Q: The target is a UspA domain protein from the Terrabacteria group: MYRRLIVSVHGGPNDQRAIDLAMAVASRTGGNDLILVYVVEVPQRFALDADLPDEIRRGEEILARAEDYARSHIEGQWKRVLTELLQARFAASAIVDEAVERGADVIVLATSNQHRFGVTTQGETLPYVLDNAPCDVLVLRTISEGGDFS
The starting binder is a nanobody, numbered sequentially along its chain: QVQLVESGGGLVQAGGSLRLSCAASGRTFSDNRMGWFRQAPGKEREFVAAIRWDGESTYYADSVKGRFTISRDNAKNTVYLQMNSLKPEDTAVYYCAAQRYNYNLYGRESFYDYWGQGTQVTVSS

This is the structural model for those sequences.
């Protein structure tokens, strides 16, 4: 079972599903870290450290909701809930780098899936994470195209 | 609510050392990135050092790299700044600060939500 879990959050209904999955696979012996990560992707036309106040505020709101959800559903264990807001060119590489730096045991990604040409796609995030993660990767793939559970 | 109180400042001769402490009170201190900033008279406050919530990642301004070391003791809710090889240009009020969210932009002052009152460090020739 996992003790240091990264969950990528994006502001949609899959955030809660991903958090639920992370908690379901977390070690029951306590001392777990749940690390909620939101990435602000910086377009190439801006410096990496550009001041992006609207994007930052949106990320803060997403993290606050995810944090509140996680804290209200943590039961009987001494778990920590941590929030990280990352500014980066590519979300996938930021997530992998964070997993390396934190010594994460697992990265949890949730996606709603649209097949094109028989290939599952989530832009560049999923393939990059699968190829480069230093730890286990759990993917929650929802088949609902607008359902309350994706 | 987080409260931060700095201590350990004072007068020291160039080449000397000081250790600053920042005692925190309030919930979830161990969940937050902590940093040190400094402000010399008539200048804008500038980044000095930051440390991640788990104590594993540290970051430094170029002007202090190799001379200053940030550390934390989460059991005591305390962050330290060990300042070695001090120079007159290190003279400033040093502020401890904490981030509400753990931003990877660790040197941007606007991402620190909680601030101490500061402690004076004066380095004489």
């Amino acid at each position: 079972m996992y003790r240091r879990l990264i969950v990528s959050v994006h502001g949609g209904p899959n955030d809660q599903r991903a958090i639920d999955l992370a908690m379901a696979v977390a070690s029951r012996t306590g001392g777990n870290d749940l690390i909620l990560v939101y990435v602000v992707e910086v377009p190439q036309r801006f410096a990496l450290d550009a001041d992006l106040p609207d994007e930052i505020r949106r990320g803060e709101e997403i993290l606050a909701r995810a944090e509140d959800y996680a804290r209200s559903h943590i039961e009987g264990q001494w778990k920590r809930v941590l929030t990280e807001l990352l500014q980066a060119r590519f979300a996938a590489s930021a997530i992998v780098d964070e997993a390396v730096e934190r010594g994460a045991d697992v990265i949890v990604l949730a996606t709603s899936n649209q097949h094109r040409f028989g290939v599952t796609t989530q832009g560049e995030t999923l393939p990059y994470v699968l190829d480069n993660a230093p730890c286990d990767v759990l993917v929650l793939r929802t088949i609902s195209e607008g359902g309350d559970f994706s | 609510q987080v409260q931060l109180v700095e201590s350990g400042g004072g007068l020291v001769q160039a080449g000397g050392s000081l250790r600053l402490s920042c005692a925190a009170s309030g919930r979830t201190f161990s969940d937050n990135r902590m940093g040190w900033f400094r402000q010399a008279p008539g200048k804008e406050r500038e980044f000095v050092a930051a440390i991640r919530w788990d104590g594993e990642s540290t970051y430094y301004a170029d002007s202090v790299k190799g001379r200053f070391t940030i550390s934390r003791d989460n059991a005591k809710n305390t962050v330290y700044l060990q300042m070695n090889s001090l120079k007159p240009e290190d003279t400033a009020v040093y502020y401890c600060a904490a981030q509400r969210y753990n931003y990877n932009l660790y040197g941007r002052e606007s991402f620190y939500d909680y601030w101490g009152q500061g402690t004076q460090v004066t380095v004489s020739s």
Where do they meet?

A: The nanobody's CDR3 runs along the target strand from Thr83 to Gln87, reaching a helix bearing Glu60, Leu63 and Glu67 and a loop at Asp49 to Asp51. CDR1 lies near target Arg71 and Leu82, and CDR2 near target Glu101 and Arg102. All structures and binding effects here are predictions, with nothing made or measured.

Q: With the starting nanobody as the incumbent, what does p.Asp54Leu/p.Asn104Leu do?

A: It brings a large predicted loss, with no reliable placement on the target. Asp54 in CDR2 has no steady contact, but the amide of Asn104 in CDR3 hydrogen-bonds to the target's Gln87 backbone. Leucine cannot do that, which may contribute.

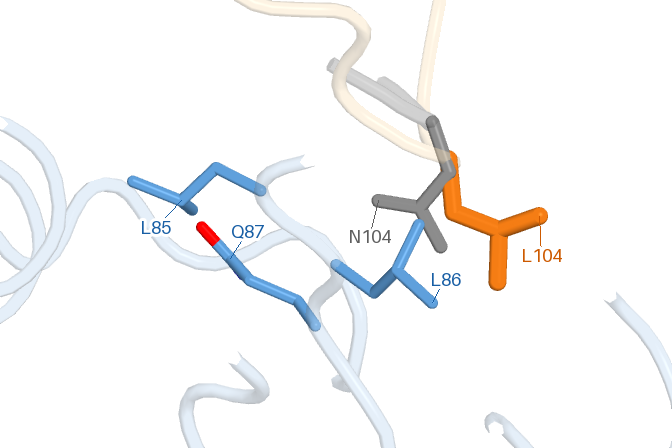
Close-up of p.Asn104Leu beside target Leu85, Leu86 and Gln87, with the old side chain gray, the new one orange and target residues blue. Each close-up shows one of several predicted models, with close polar atoms joined by dashes; some don't hold up in repeat predictions, and the text doesn't count them.

Q: What about p.Asp54Ile/p.Ser57Thr/p.Phe111Leu?

A: Predicted binding is essentially unchanged, and the incumbent stays. In CDR2, Ile54 only grazes target Glu101 and Arg102, while Thr57 brushes Glu101 as serine did. In CDR3, Leu111 keeps little of phenylalanine's contact with target Ile56, and elsewhere Trp53 leaves target Leu82. These contacts seem to have some slack.

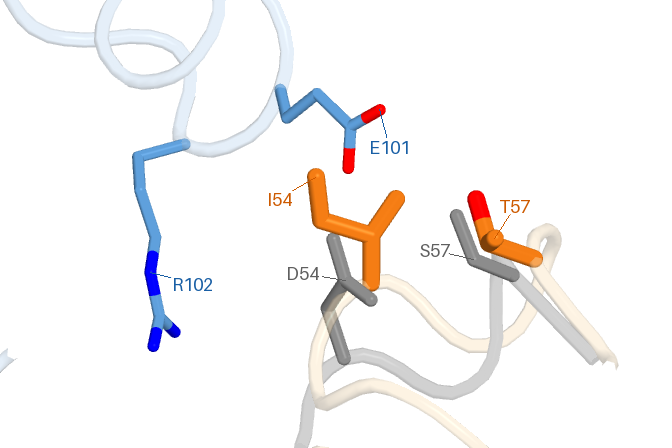
Mutations p.Asp54Ile/p.Ser57Thr near target Glu101 and Arg102, with the old binder laid onto the new pose.

Q: And p.Tyr101Asn/p.Asn102Gln, in CDR3?

A: The predicted loss is large, and the complex becomes uncertain. The incumbent's Tyr101 rests against target Glu60, Leu63 and Thr83, while Asn102 pairs with the strand and reaches the Thr83 backbone with its side chain. Asparagine offers less surface than a ring, and the longer glutamine may misplace the amide.

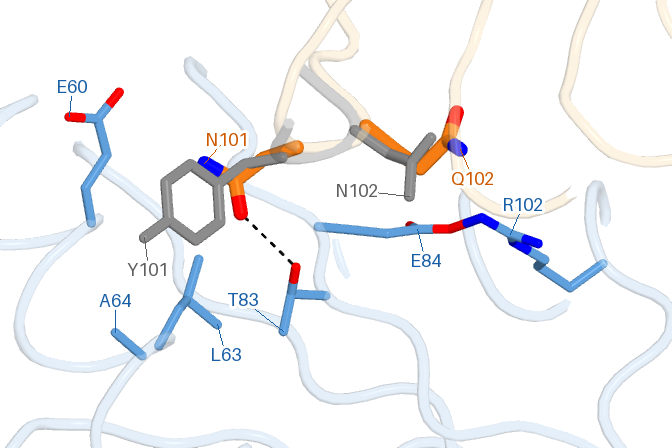
Mutations p.Tyr101Asn/p.Asn102Gln with target Glu60, Leu63, Thr83 and Glu84.

Q: How does p.Ser30Thr/p.Tyr101His/p.Asn104Tyr fare?

A: It shows a large predicted loss and no dependable pose. Ser30 in CDR1 only skims target Arg80, so the CDR3 mutations are likelier causes. Histidine puts a smaller, more polar ring by target Leu63, and tyrosine removes the amide that bonds to target Gln87.

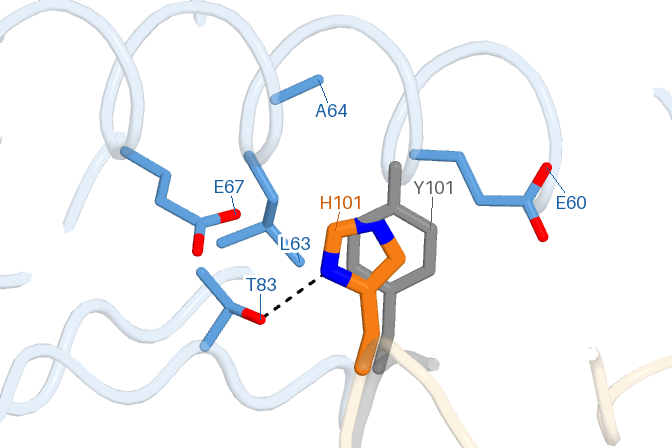
Mutation p.Tyr101His among target Glu60, Leu63, Ala64, Glu67 and Thr83.

Q: What happens with p.Tyr101Ser/p.Asn102Ser?

A: A large loss is predicted, with the nanobody's position unresolved. Serine is probably too short either to cover target Leu63 as Tyr101 does or to reproduce Asn102's side-chain bond to target Thr83. The two effects cannot be separated.

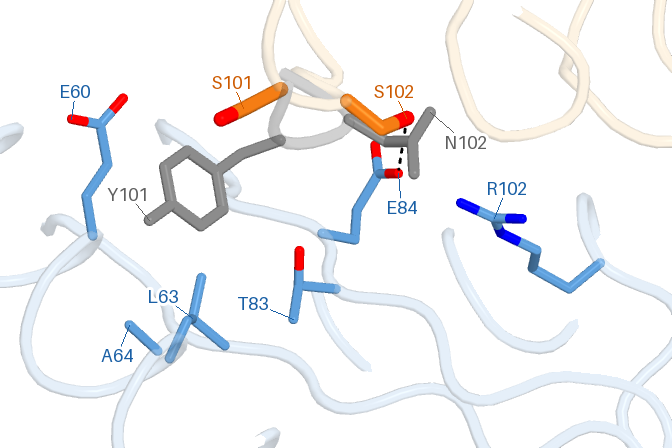
Mutations p.Tyr101Ser/p.Asn102Ser with target Glu60, Leu63, Thr83 and Glu84.

Q: Further along CDR3, what of p.Arg108Glu/p.Phe111Val?

A: This design takes a large predicted loss and has no trustworthy pose. Arg108 hydrogen-bonds to the target backbone at Asp49 and Ala50 and forms a salt bridge with Asp51. Glutamate would face that acidic loop with a like charge. Valine may also cost contact with target Ile56, although leucine there seems tolerable.

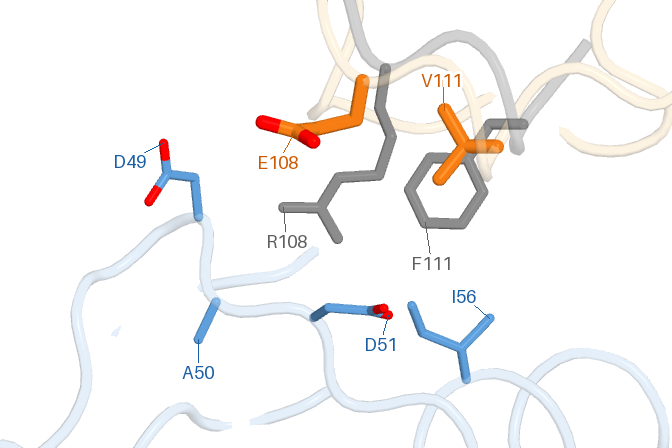
Mutations p.Arg108Glu/p.Phe111Val by target Asp49, Ala50, Asp51 and Ile56.

Q: And p.Tyr101Glu/p.Tyr103Trp/p.Leu105Arg?

A: The result is a large predicted loss, without a convincing complex. Glutamate would replace a ring with negative charge near target Glu60. Tryptophan lacks the hydroxyl through which Tyr103 bonds to Glu60, and arginine replaces Leu105's compact fit against target Asp49 and Gln87. Any of these could be responsible.

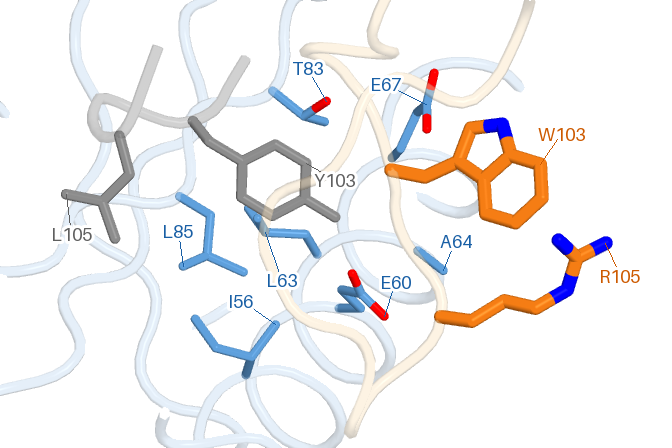
Mutations p.Tyr103Trp/p.Leu105Arg, laid onto the earlier design's pose, with target Ile56, Glu60, Leu63 and Leu85.

Q: What does p.Asn104Phe do alone?

A: It gives a predicted loss. Phe104 keeps the backbone pairing with target Leu85 and lies against target Asp49, Leu86 and Gln87, but the hydrogen bond to the Gln87 backbone disappears. Extra packing apparently does not repay the loss of that bond.

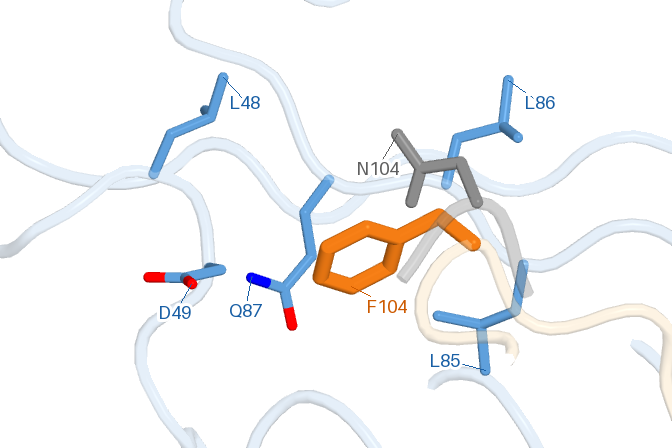
Mutation p.Asn104Phe with target Leu48, Asp49, Leu85, Leu86 and Gln87.

Q: What does p.Gly107Asn do alone?

A: It gives a predicted gain and becomes the incumbent. Neither residue at this CDR3 position touches the target steadily, so contacts do not explain it. Replacing glycine might restrain the loop.

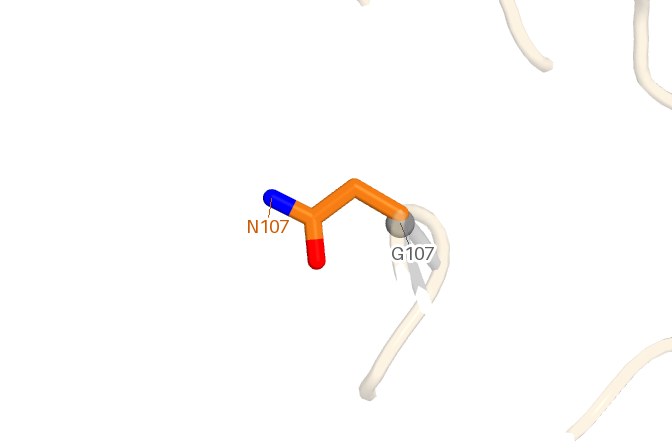
Mutation p.Gly107Asn, with no target residue close enough to draw.

Q: In CDR1, how about p.Ser30Arg/p.Asp31Gln?

A: The prediction is a large loss, with no settled pose. Asp31 forms a salt bridge with target Arg71 and contacts target Leu82, and glutamine removes its charge. Arg30 would also bring positive charge near target Arg80. Repulsion or crowding by the longer side chains is plausible.

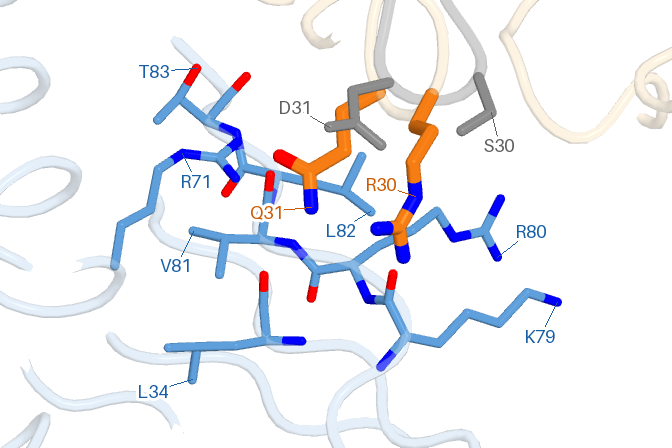
Mutations p.Ser30Arg/p.Asp31Gln, laid onto the earlier design's pose, near target Arg71, Arg80 and Leu82.

Q: What comes of p.Tyr101Phe/p.Tyr106Pro?

A: A predicted gain makes this the new incumbent. Phe101 retains tyrosine's contacts with target Glu60 and Leu63 and also meets Ala64 and Thr83, suggesting that a nonpolar ring suits this patch. Elsewhere, Asp31 picks up contact with target Arg80. Position 106 has no steady contact before or after, but proline may stiffen CDR3, so neither mutation can take sole credit.

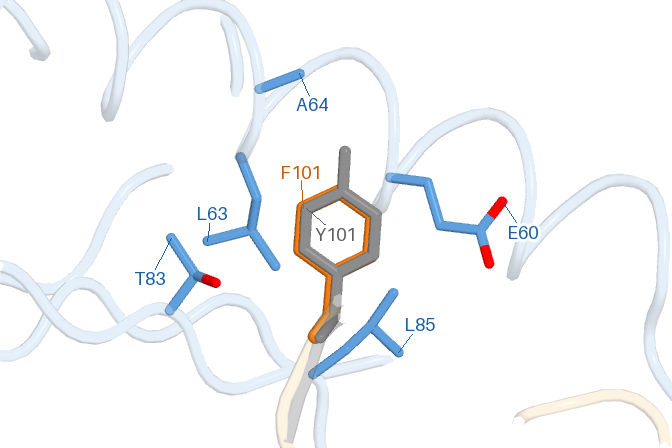
Mutation p.Tyr101Phe with target Glu60, Leu63, Ala64, Thr83 and Leu85.

Q: And p.Arg27Lys/p.Tyr103Phe?

A: Predicted binding suffers a large loss. Phe103 contacts target Ile56 and Leu85 but gives up tyrosine's hydrogen bond to Glu60. In CDR1, Arg27 bridges to target Glu67, despite lying near Arg71, whereas lysine makes no steady contact. Arg108 gains a salt bridge with target Asp51, and Asp31 leaves target Arg80. The missing bonds to the helix glutamates are the likeliest explanation.

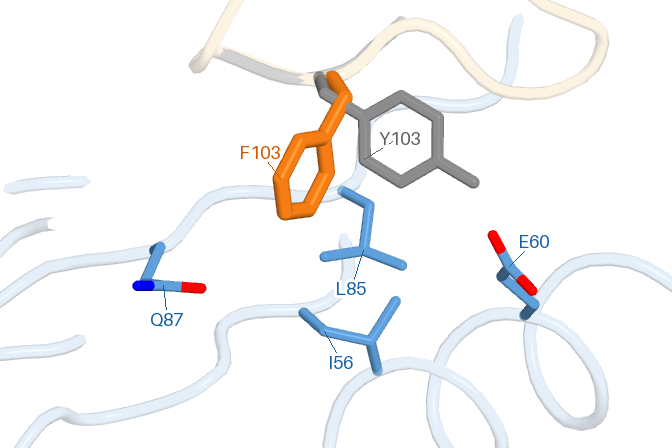
Mutation p.Tyr103Phe with target Ile56, Glu60, Leu85 and Gln87.

Q: How does p.Asn104Ile/p.Leu105Ala do?

A: It incurs a large predicted loss, and no pose is credible. Isoleucine cannot make Asn104's bond to the target's Gln87 backbone, and alanine removes most of the side chain lying against target Asp49 and Gln87. Both may weaken this end of the modelled interface.

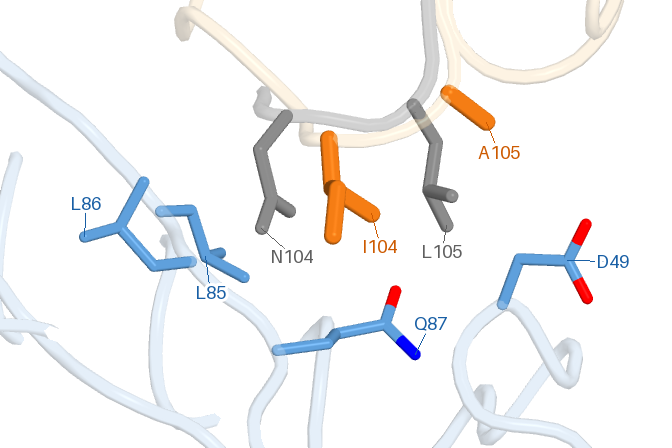
Mutations p.Asn104Ile/p.Leu105Ala beside target Asp49, Leu85, Leu86 and Gln87.

Q: What about p.Asp31Ser/p.Glu109Gln?

A: This is a predicted gain, and it replaces the incumbent. Ser31 keeps contact with target Leu82 but gives up Arg80 and the salt bridge to Arg71, so that bridge appears dispensable. Position 109 in CDR3 has no steady contact either way. The contacts do not explain the gain, though shedding negative charge might help against a largely acidic site.

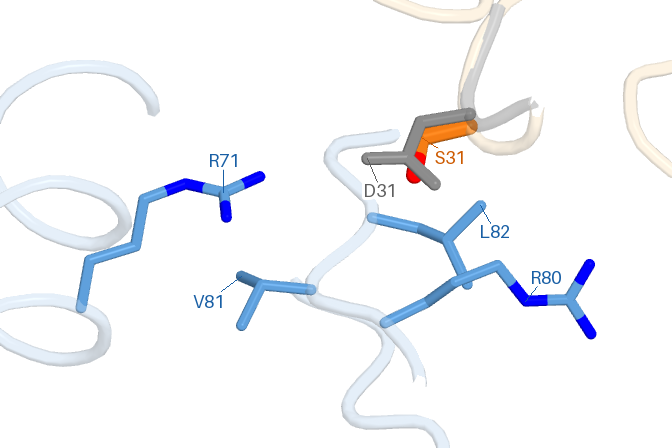
Mutation p.Asp31Ser near target Arg71, Arg80, Val81 and Leu82.

Q: And p.Asn32Arg, in CDR1?

A: A loss is predicted. Neither asparagine nor arginine holds a target contact here, so the interface offers no explanation. Added positive charge is evidently no general recipe.

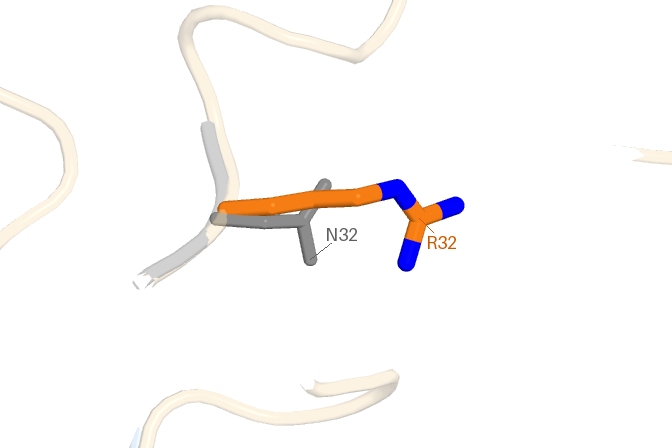
Mutation p.Asn32Arg, with no target residue near enough to show.

Q: What follows from p.Arg33Asn/p.Arg52Thr/p.Phe111Leu?

A: The design earns a predicted gain and takes over as incumbent. Arg52 in CDR2 bridges to target Glu101 but sits against the like charge of target Arg102, whereas Thr52 hydrogen-bonds to that arginine. Asp54 now contacts it too, Ser57 bonds to target Glu101, and Ser30's backbone bonds to target Arg80. Meanwhile, Phe101's contact and Asn102's backbone pairing with target Thr83 drop away.

Position 33 in CDR1 has no steady contact before or after, and Leu111 merely brushes target Ile56. Relief of repulsion is a reasonable inference, but p.Arg52Thr is not isolated.

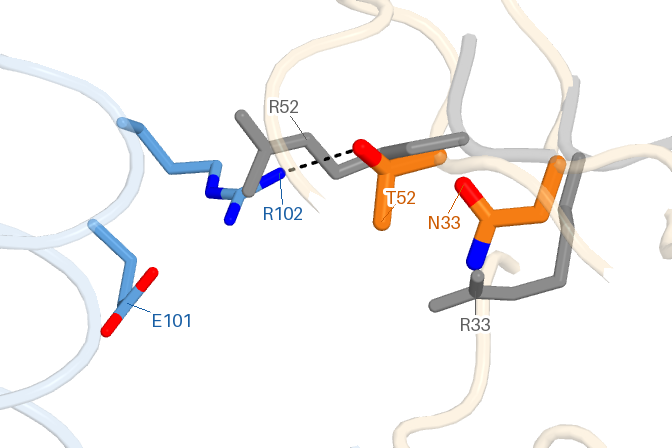
Mutations p.Arg33Asn/p.Arg52Thr with target Glu101 and Arg102.

Q: How about p.Phe101Trp/p.Leu105Phe?

A: It comes out as a predicted loss. Trp101 keeps phenylalanine's contacts with the target helix and its backbone bond to Leu85, and adds Thr83. Phe105 adds target Leu48 to leucine's contacts with Asp49 and Gln87. The added contacts do not account for a loss, though the bulkier rings may strain the loop.

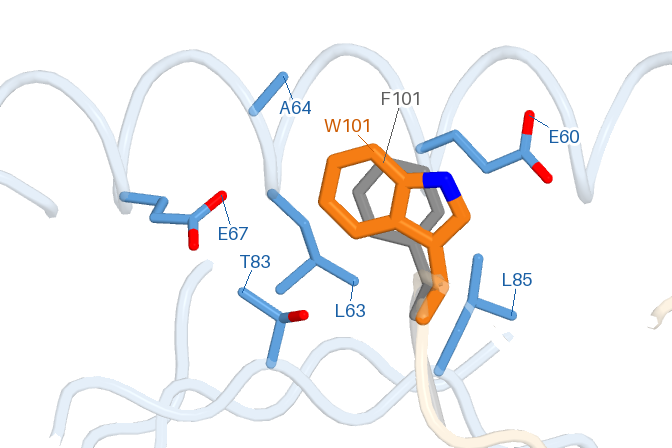
Mutation p.Phe101Trp with target Glu60, Leu63, Ala64, Glu67, Thr83 and Leu85.

Q: Which design is best overall?

A: The incumbent carrying p.Asp31Ser/p.Arg33Asn/p.Arg52Thr/p.Tyr101Phe/p.Tyr106Pro/p.Gly107Asn/p.Glu109Gln/p.Phe111Leu shows a large predicted gain over the start, with a confidently modelled interface. Its sequence is: QVQLVESGGGLVQAGGSLRLSCAASGRTFSSNNMGWFRQAPGKEREFVAAITWDGESTYYADSVKGRFTISRDNAKNTVYLQMNSLKPEDTAVYYCAAQRFNYNLPNRQSLYDYWGQGTQVTVSS

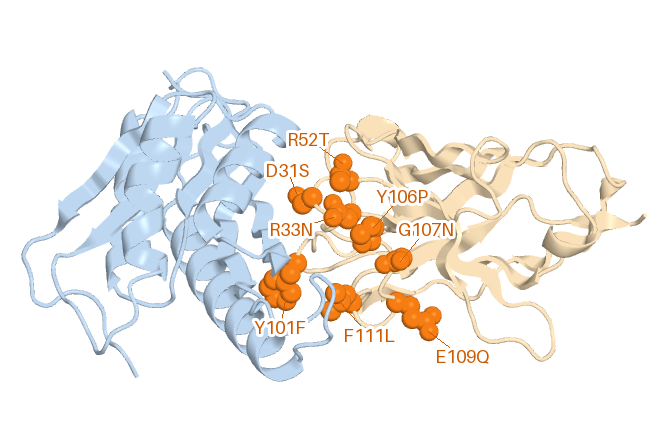
The whole final complex, with the target pale blue, the binder pale orange and side chains that differ from the start as orange spheres.

Q: What does this target want from a binder?

A: The predictions favor a CDR3 that pairs with the target strand at Leu85, with Asn102 and Asn104 bonding to the backbone of target Thr83 and Gln87. They favor phenylalanine at binder position 101 against target Leu63 and Ala64, a Tyr103 hydroxyl for target Glu60, and a medium-sized Leu105 by target Asp49 and Gln87. The best design also keeps Arg100 paired with target Glu67 and Arg108 at the acidic loop.

Outside CDR3, they favor small polar residues at binder positions 31, 52 and 57, with Asp54 forming a salt bridge to target Arg102 and Trp53 covering target Ile35 and Leu82. Asn107 helps without a steady contact, and Pro106 may too.

They disfavor trading Asn104 for a hydrophobic or aromatic residue, putting small or polar residues at 101, enlarging 101 and 105 together, and placing like charges beside the target's acidic loop or arginines. Only the preferences at binder positions 32, 104 and 107 rest on single mutations, so the others are less certain.